Engineer: The target is the Aeropyrum UPF0148 protein APE_0207: MGGEGPGSDDIVKKMAQLMMQGAVMLDKTCPADGLPLFKLKTGDVVCPVHGKVVIVASDEEARDVEVEEIIREVRYRAARNVMKGLEEDNVDTVSKWLGVLETAERILAIRRGSRQGQGSVRGEGRESK

The starting nanobody, numbered sequentially rather than by an antibody scheme, is: QVQLVESGGGLVQAGGSLTLSCVASGRTFSSYSMGWFRQAPGKEREFVAAIDPSGIYINYADSVKGRFTISRDDAKNTVYLQMNSLKPEETAVYYCAAFRIRGLFGGNIIIVYWGQGTQVTVSS

The predicted pose of the binder on its target:
């Protein structure tokens, strides 16, 4: 980022932009740079320098998050590929990518249901070892 | 996985200096960003300093800028925190942290590994 590091005018402007867009500054800071974290209306947590972040404390947790992010990316690309298939009048492309989209949505719904069925912890069991 | 062991804590008079060390065990120290955090009694753990894998991007909390220096020695798998002009309010357990940022399509994942901490006590 402009080479000045955290605390530069560019970072201050990014934080102001986040707040103007409705993000809520959290009490927690980014472990990589110490800047305040912000929660977007979407629920995403962002660092002004690193963008969207998901902070985990173990390789196992990281792998679990990576899988979920991959499925969300599949969902995004499937939707865009449906649009491309429509533009090309290619019913096979549309059909295939709608199937991919459906599968991705089902996987995400299952993962949400598992978390809402509660892991029998208080949800703040992030005291990783 | 990485294991972190801090050392160098102790009792020091206000205005004094102290150097903390953190030795990392495990593979790929050179790929981790390293940082220092501290936690005073009854307070939340707070950021002190961080240094990226290249050693070029260094961040400090405003309260320590100009007095603390973070550095790394990849040959020894060690990160250091030189603390000068220490103040009594900087009494805390200091934690070493290793973290890696992995880019994914819609965002980043920050993996953080913590050390056990080392006590720094600054007496007036």
């Amino acid at each position: 980022m402009g080479g000045e590091g955290p605390g530069s005018d560019d970072i201050v402007k990014k934080m102001a932009q986040l707040m103007m867009q409705g993000a809520v500054m959290l009490d927690k800071t980014c472990p990589a740079d110490g800047l305040p974290l912000f929660k977007l209306k979407t629920g995403d947590v962002v660092c002004p320098v690193h963008g969207k972040v998901v902070i985990v404390a173990s390789d196992e947790e990281a792998r679990d998050v990576e899988v979920e992010e991959i499925i969300r990316e599949v969902r995004y690309r499937a939707a865009r590929n449906v649009m491309k298939g429509l533009e090309e009048d290619n019913v096979d492309t549309v059909s295939k990518w709608l199937g991919v989209l459906e599968t991705a949505e089902r996987i995400l719904a299952i993962r949400r249901g598992s978390r809402q069925g509660q892991g029998s912890v208080r949800g703040e069991g992030r005291e990783s070892k | 996985q990485v294991q972190l062991v801090e050392s160098g804590g102790g009792l020091v008079q206000a205005g004094g200096s102290l150097t903390l060390s953190c030795v990392a065990s495990g593979r790929t120290f050179s790929s981790y960003s390293m940082g220092w955090f501290r936690q005073a009694p009854g307070k939340e753990r707070e950021f002190v300093a961080a240094i990226d894998p290249s050693g070029i991007y260094i961040n400090y909390a405003d309260s320590v800028k100009g007095r603390f220096t973070i550095s790394r020695d990849d040959a020894k798998n060690t990160v250091y925190l030189q603390m000068n002009s220490l103040k009594p309010e900087e009494t805390a357990v200091y934690y070493c942290a290793a973290f890696r940022i992995r880019g994914l399509f819609g965002g980043n994942i920050i993996i953080v590994y913590w050390g056990q901490g080392t006590q720094v006590t600054v007496s007036s």

Where do they meet?

Analyst: The binder's CDR3 pairs backbone to backbone with the target's strand from Lys52 to Val56, and reaches the helical surface from Asp59 to Glu73. Framework residues Phe37 and Phe47 cover the target's Pro31–Gly34 loop. Every structure and outcome here is predicted, and none is measured. Each mutant is built on, and compared with, the best design so far: the baseline.

Engineer: What does Phe105→Ile/Ile110→Arg do in CDR3?

Analyst: It scores far below the baseline. Phe105 normally rests on the target's Ile70 and Glu73, and Ile110 on its Val53, but the mutant has no reliable pose. Losing the ring or putting a charge beside Val53 could each be responsible.

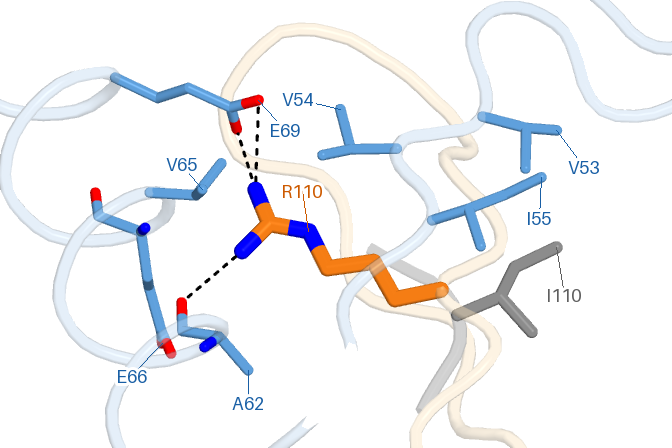
Ile110→Arg near the target's Val53, Val54 and Ile55, with the old side chain gray, the new one orange and target residues blue. In every panel, a dashed line is a polar contact in that particular model; the discussion ignores those that don't recur across predictions.

Engineer: And Gly106→Gln/Ile109→Tyr?

Analyst: That is a poorer predicted binder. Gln106 only brushes the target helix, much as glycine does. Tyr109 keeps the isoleucine's contact with the target's Val65 and adds Lys52, so the contacts leave the drop unexplained.

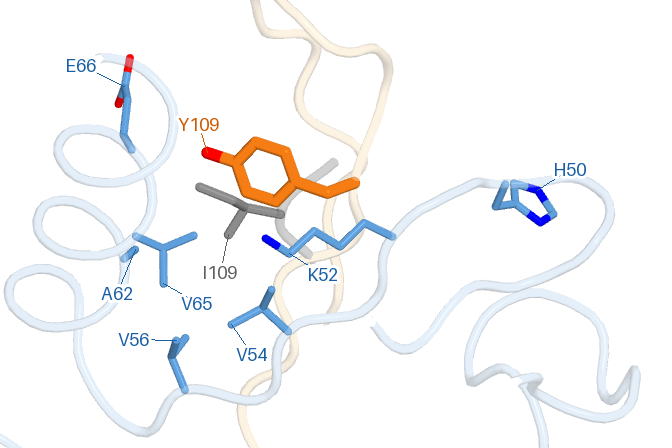
Ile109→Tyr with the target's Lys52, Val54 and Val65.

Engineer: How does Leu104→Gln/Phe105→Tyr fare?

Analyst: It is far inferior by the score, and its placement is uncertain. Leu104 lies against the target's Glu66 and Glu69, with Phe105 further along that helix. Both replacements add polarity, which may weaken this nonpolar cover.

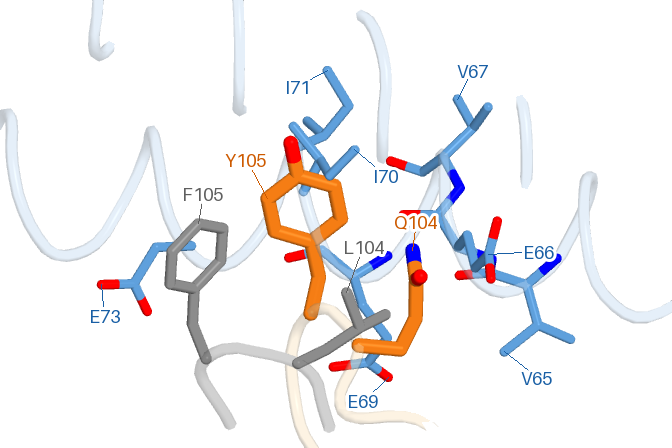
Leu104→Gln/Phe105→Tyr laid onto the baseline pose, near the target's Glu66, Glu69, Ile70 and Glu73.

Engineer: What about Ile109→Lys/Ile110→Phe?

Analyst: This is expected to hurt badly, and no dependable pose emerges. The isoleucines touch the target's Val65 and Val53 respectively. A charge at one and a bulky ring at the other plausibly disrupt the fit along the strand.

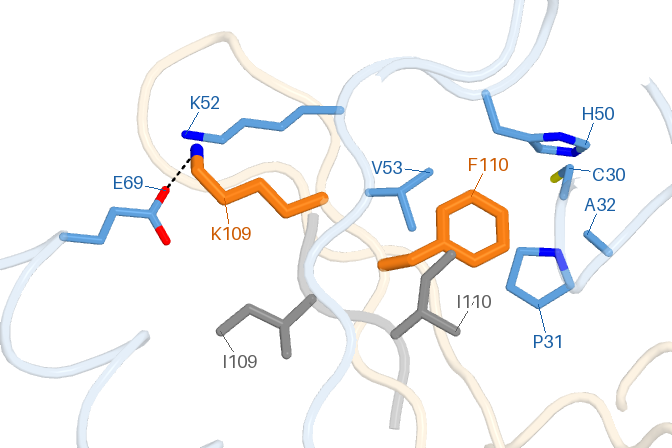
Ile109→Lys/Ile110→Phe near the target's Pro31, Lys52, Val53 and Glu69.

Engineer: What comes of Gly106→Arg/Ile111→Leu?

Analyst: It scores above the baseline and takes its place. Where glycine hardly reaches the target's Glu73, Arg106 forms a salt bridge, a natural match for an acidic helix. Leu111 keeps the target's Val56 and trades Ala62 for Ala57 and Ser58. The binder's Ile110 also picks up Pro31, while its Asn59 leaves Asp33. Either replacement could supply the gain.

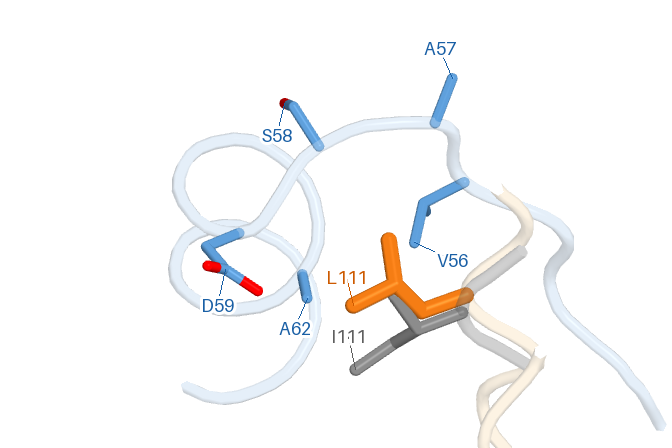
Ile111→Leu with the target's Val56, Ala57, Ser58 and Ala62.

Engineer: And Ile109→Leu/Val112→Ile on that design?

Analyst: A better predicted binder, so both are carried forward. By now Ile109 touches the target's Ala62, Val65 and Glu66; leucine keeps these and adds Val54 and Val56, apparently filling the space between helix and strand. Ile112 retains valine's packing on the target's Pro31 and backbone hydrogen bond to Val56. Elsewhere, the binder's Phe47 and Asn59 gain contacts with the Pro31 loop, while its Ile101 loses His50 and its Leu104 loses Glu66.

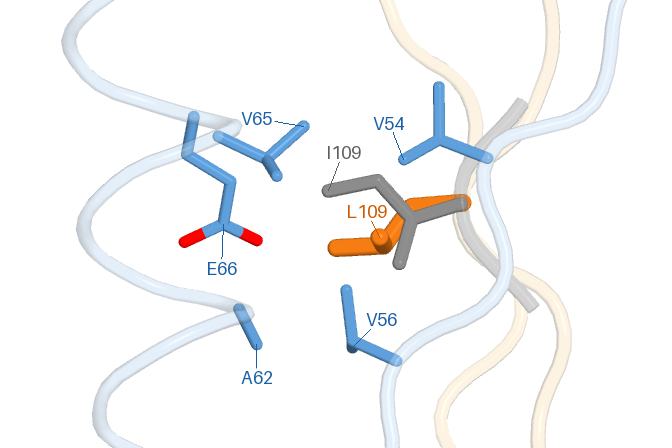
Ile109→Leu among the target's Val54, Val56, Ala62, Val65 and Glu66.

Engineer: What does Gly107→Ser/Leu109→Ile give?

Analyst: It scores about level with the baseline, which stays. Unlike glycine, which only grazes the target's Lys52, Ser107 packs there and hydrogen-bonds to Glu69. Ile109, however, gives up the target's Val54, Val56 and Ala62. The effects may cancel, or both may be small.

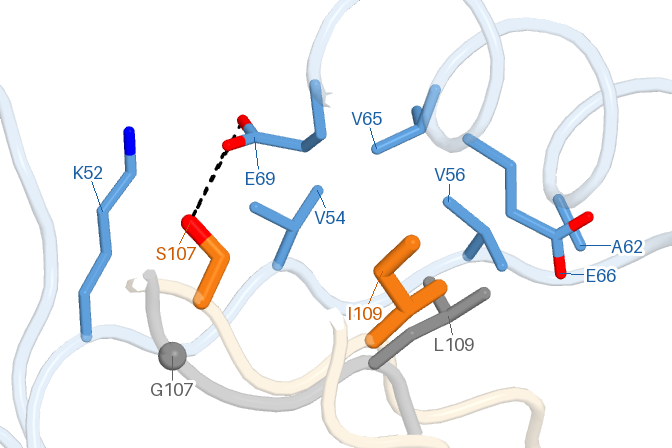
Gly107→Ser/Leu109→Ile with the target's Lys52, Val54, Val65 and Glu69.

Engineer: How about Phe105→Trp/Leu111→Phe?

Analyst: It falls far below the baseline, and the pose shifts. Trp105 leaves the target's Ile70 for Arg77, keeping Glu73. Phe111 moves from the target's Ala57 and Ser58 into the patch that Leu109 occupies. Leu109 loses Val56 and Ala62, and the binder's Asn108 loses its backbone bond to Val54. This suggests that the larger rings crowd an existing fit.

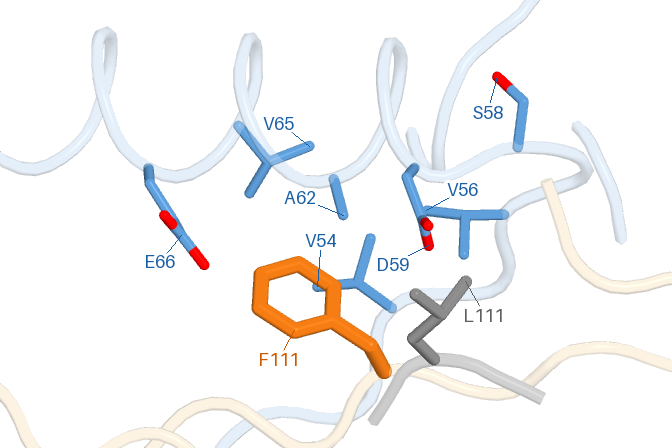
Leu111→Phe with the target's Val54, Val56, Ala62 and Val65.

Engineer: And Asn59→Arg/Asn108→Leu, in CDR2 and CDR3?

Analyst: A much poorer predicted binder. Arg59 keeps the contacts with the target's Ala32 and Asp33 and adds a hydrogen bond to the Pro31 backbone, but the binder's Phe37 and Phe47 both lose Pro31. Leu108 preserves the strand pairing and touches the target's His50, yet cannot make asparagine's hydrogen bond to that residue's backbone. Either loss might matter.

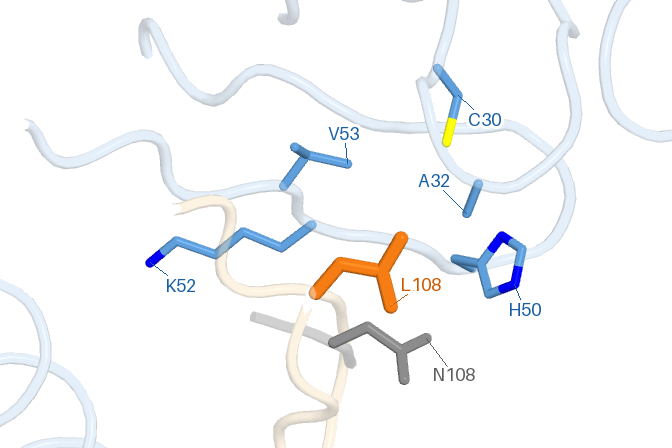
Asn108→Leu beside the target's His50, Lys52 and Val53.

Engineer: What happens with Ile110→Val/Tyr113→Phe?

Analyst: This is expected to hurt. Val110, though smaller, still packs on the target's Pro31, Val53 and Ile55 and keeps the backbone bonds. Phe113 lacks the hydroxyl and loses the hydrogen bond to the target's Asp59. That is the more visible cost, although looser packing by valine could contribute.

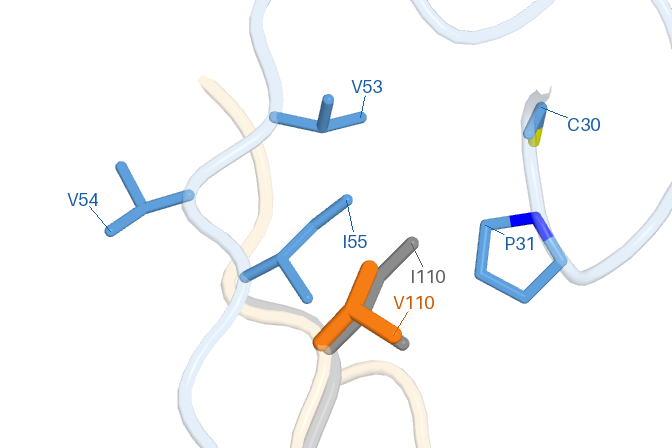
Ile110→Val with the target's Pro31, Val53 and Ile55.

Engineer: And Arg102→Tyr/Asn108→Asp?

Analyst: By the score it is far inferior, with no trustworthy pose. Tyrosine cannot reproduce Arg102's salt bridge with the target's Glu66. Aspartate is shaped like Asn108 but lacks its side-chain donor, which probably costs the hydrogen bond to the target's His50 backbone.

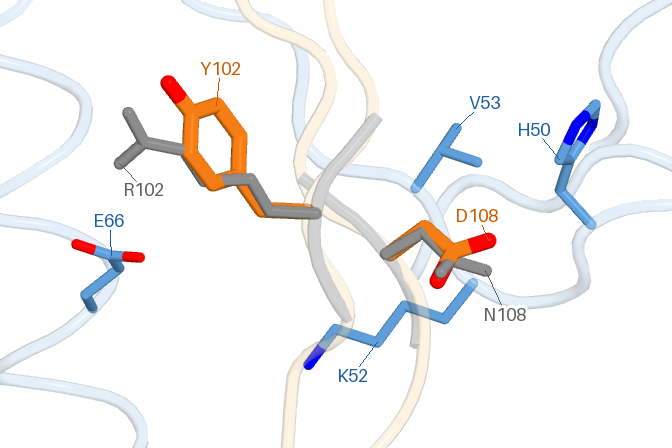
Arg102→Tyr/Asn108→Asp near the target's His50, Lys52 and Glu66.

Engineer: What about Ser33→Asn/Arg100→Ile, in CDR1 and CDR3?

Analyst: The pair is superior by the score and becomes the baseline. Neither position touches the target consistently, before or after, so contacts do not explain it. An effect on the binder's own loop shape is possible.

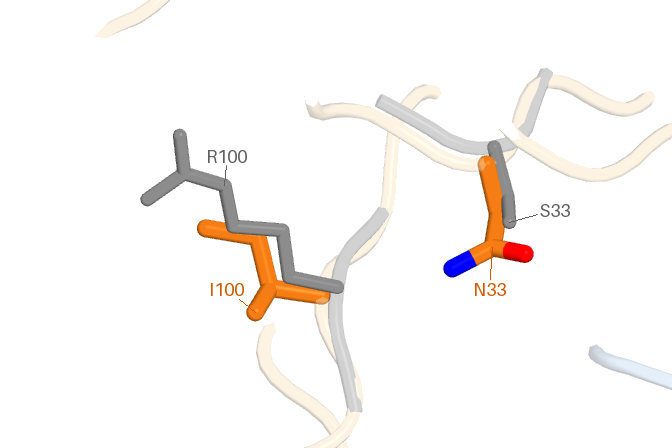
Ser33→Asn/Arg100→Ile, with no target residue close enough to draw.

Engineer: How does Phe105→Arg/Asn108→Met compare?

Analyst: It scores far lower. Arg105 forms a salt bridge with the target's Glu73, but loses Ile70 and comes close to the like-charged Arg77. Met108 packs on the target's His50 and Val53 without the hydrogen bond to His50, and the binder's Ile110 loses Ile55. The new contacts seem a poor trade for the old.

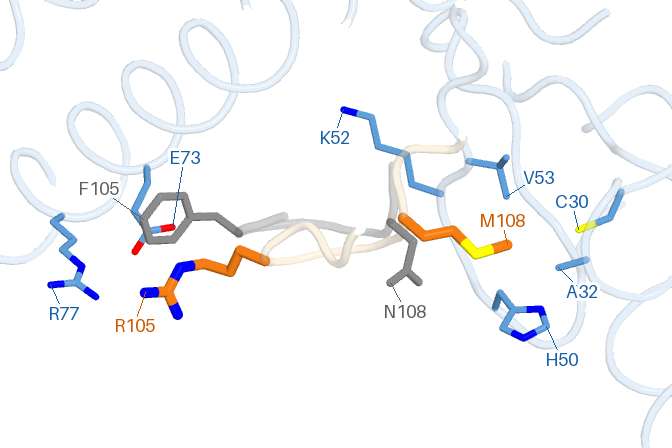
Phe105→Arg/Asn108→Met with the target's His50, Val53, Glu73 and Arg77.

Engineer: And Ile56→Glu/Leu109→Phe?

Analyst: These are expected to hurt considerably. The binder's position 56, in CDR2, has no lasting target contact either way. Phe109 touches the same residues as leucine, while Leu111 loses the target's Ala57. So small a change hardly explains the drop; the ring may fit badly, or the new charge may disturb CDR2.

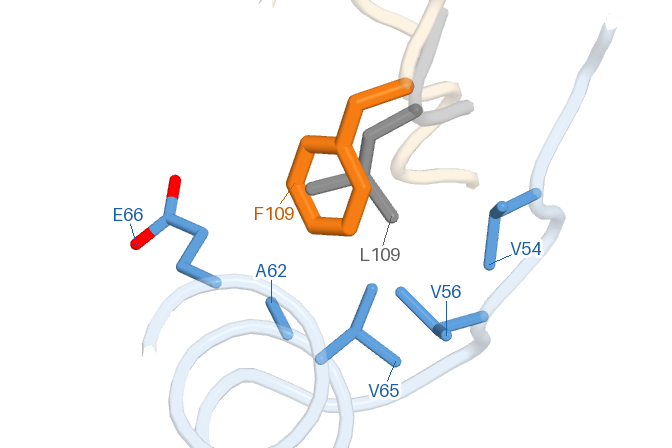
Leu109→Phe among the target's Val54, Val56, Ala62 and Val65.

Engineer: What of Leu104→Asn/Gly107→Gln?

Analyst: It is a far poorer predicted binder. Asn104 still touches the target's Glu69, and Gln107, reaching beyond glycine, packs on Lys52 and Val54 and hydrogen-bonds to Glu69. The contacts offer no clear cause. Leucine's nonpolar bulk may be missed, as it may be with Gln104, or the loop may need a small residue at 107.

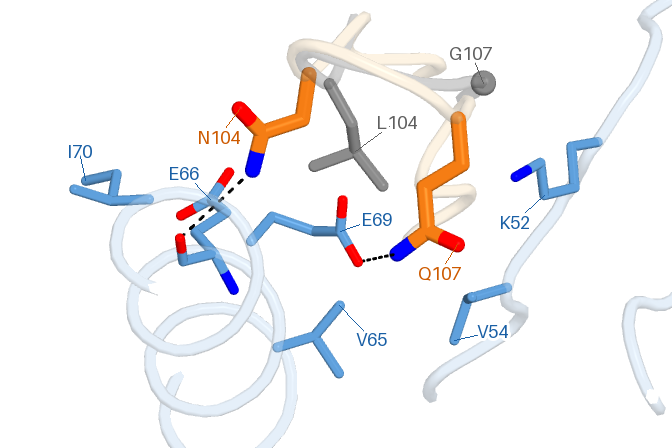
Leu104→Asn/Gly107→Gln near the target's Lys52, Val54 and Glu69.

Engineer: Which design is best overall?

Analyst: The one carrying Ser33→Asn/Arg100→Ile/Gly106→Arg/Ile109→Leu/Ile111→Leu/Val112→Ile. It scores far above the start, and its interface is predicted with confidence. Its sequence is: QVQLVESGGGLVQAGGSLTLSCVASGRTFSSYNMGWFRQAPGKEREFVAAIDPSGIYINYADSVKGRFTISRDDAKNTVYLQMNSLKPEETAVYYCAAFIIRGLFRGNLILIYWGQGTQVTVSS

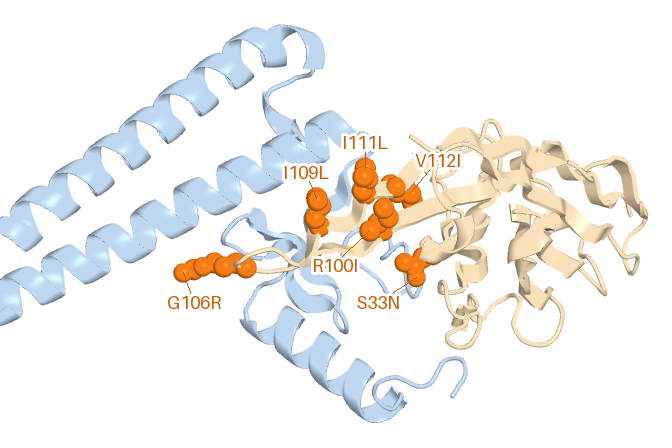
The final complex, with the target pale blue, the binder pale orange and the side chains that differ from the start as orange spheres.

Engineer: So what does this target want from a binder?

Analyst: The predictions favor a CDR3 that pairs with the target's Lys52–Val56 strand and carries branched aliphatic side chains from 109 to 112. Leu109 fits between strand and helix, Ile110 covers Pro31, Val53 and Ile55, Leu111 lies along Val56 to Asp59, and Ile112 meets Pro31. The binder's Phe37, Phe47 and Phe99 also gather on that proline, while Leu104 and Phe105 give the target helix a nonpolar cover.

Around this core, they favor polar groups with specific partners: the binder's Arg102 with Glu66, Asn108 with the His50 backbone, Tyr113 with Asp59, and Asn59 with the Ala32 backbone. Arg106 arrives with a salt bridge to Glu73, but that is not among the final design's contacts, so its role is less certain.

They disfavor rings at 109 to 111, charges at 109 or 110, polar residues at 104, and every replacement tried for Phe105 or Asn108. Because the replacements come in pairs, these are patterns rather than verdicts on single residues. Extra contacts alone are a poor guide, and the safer course is to refine the aliphatic fit while preserving the strand pairing and the polar partners around it.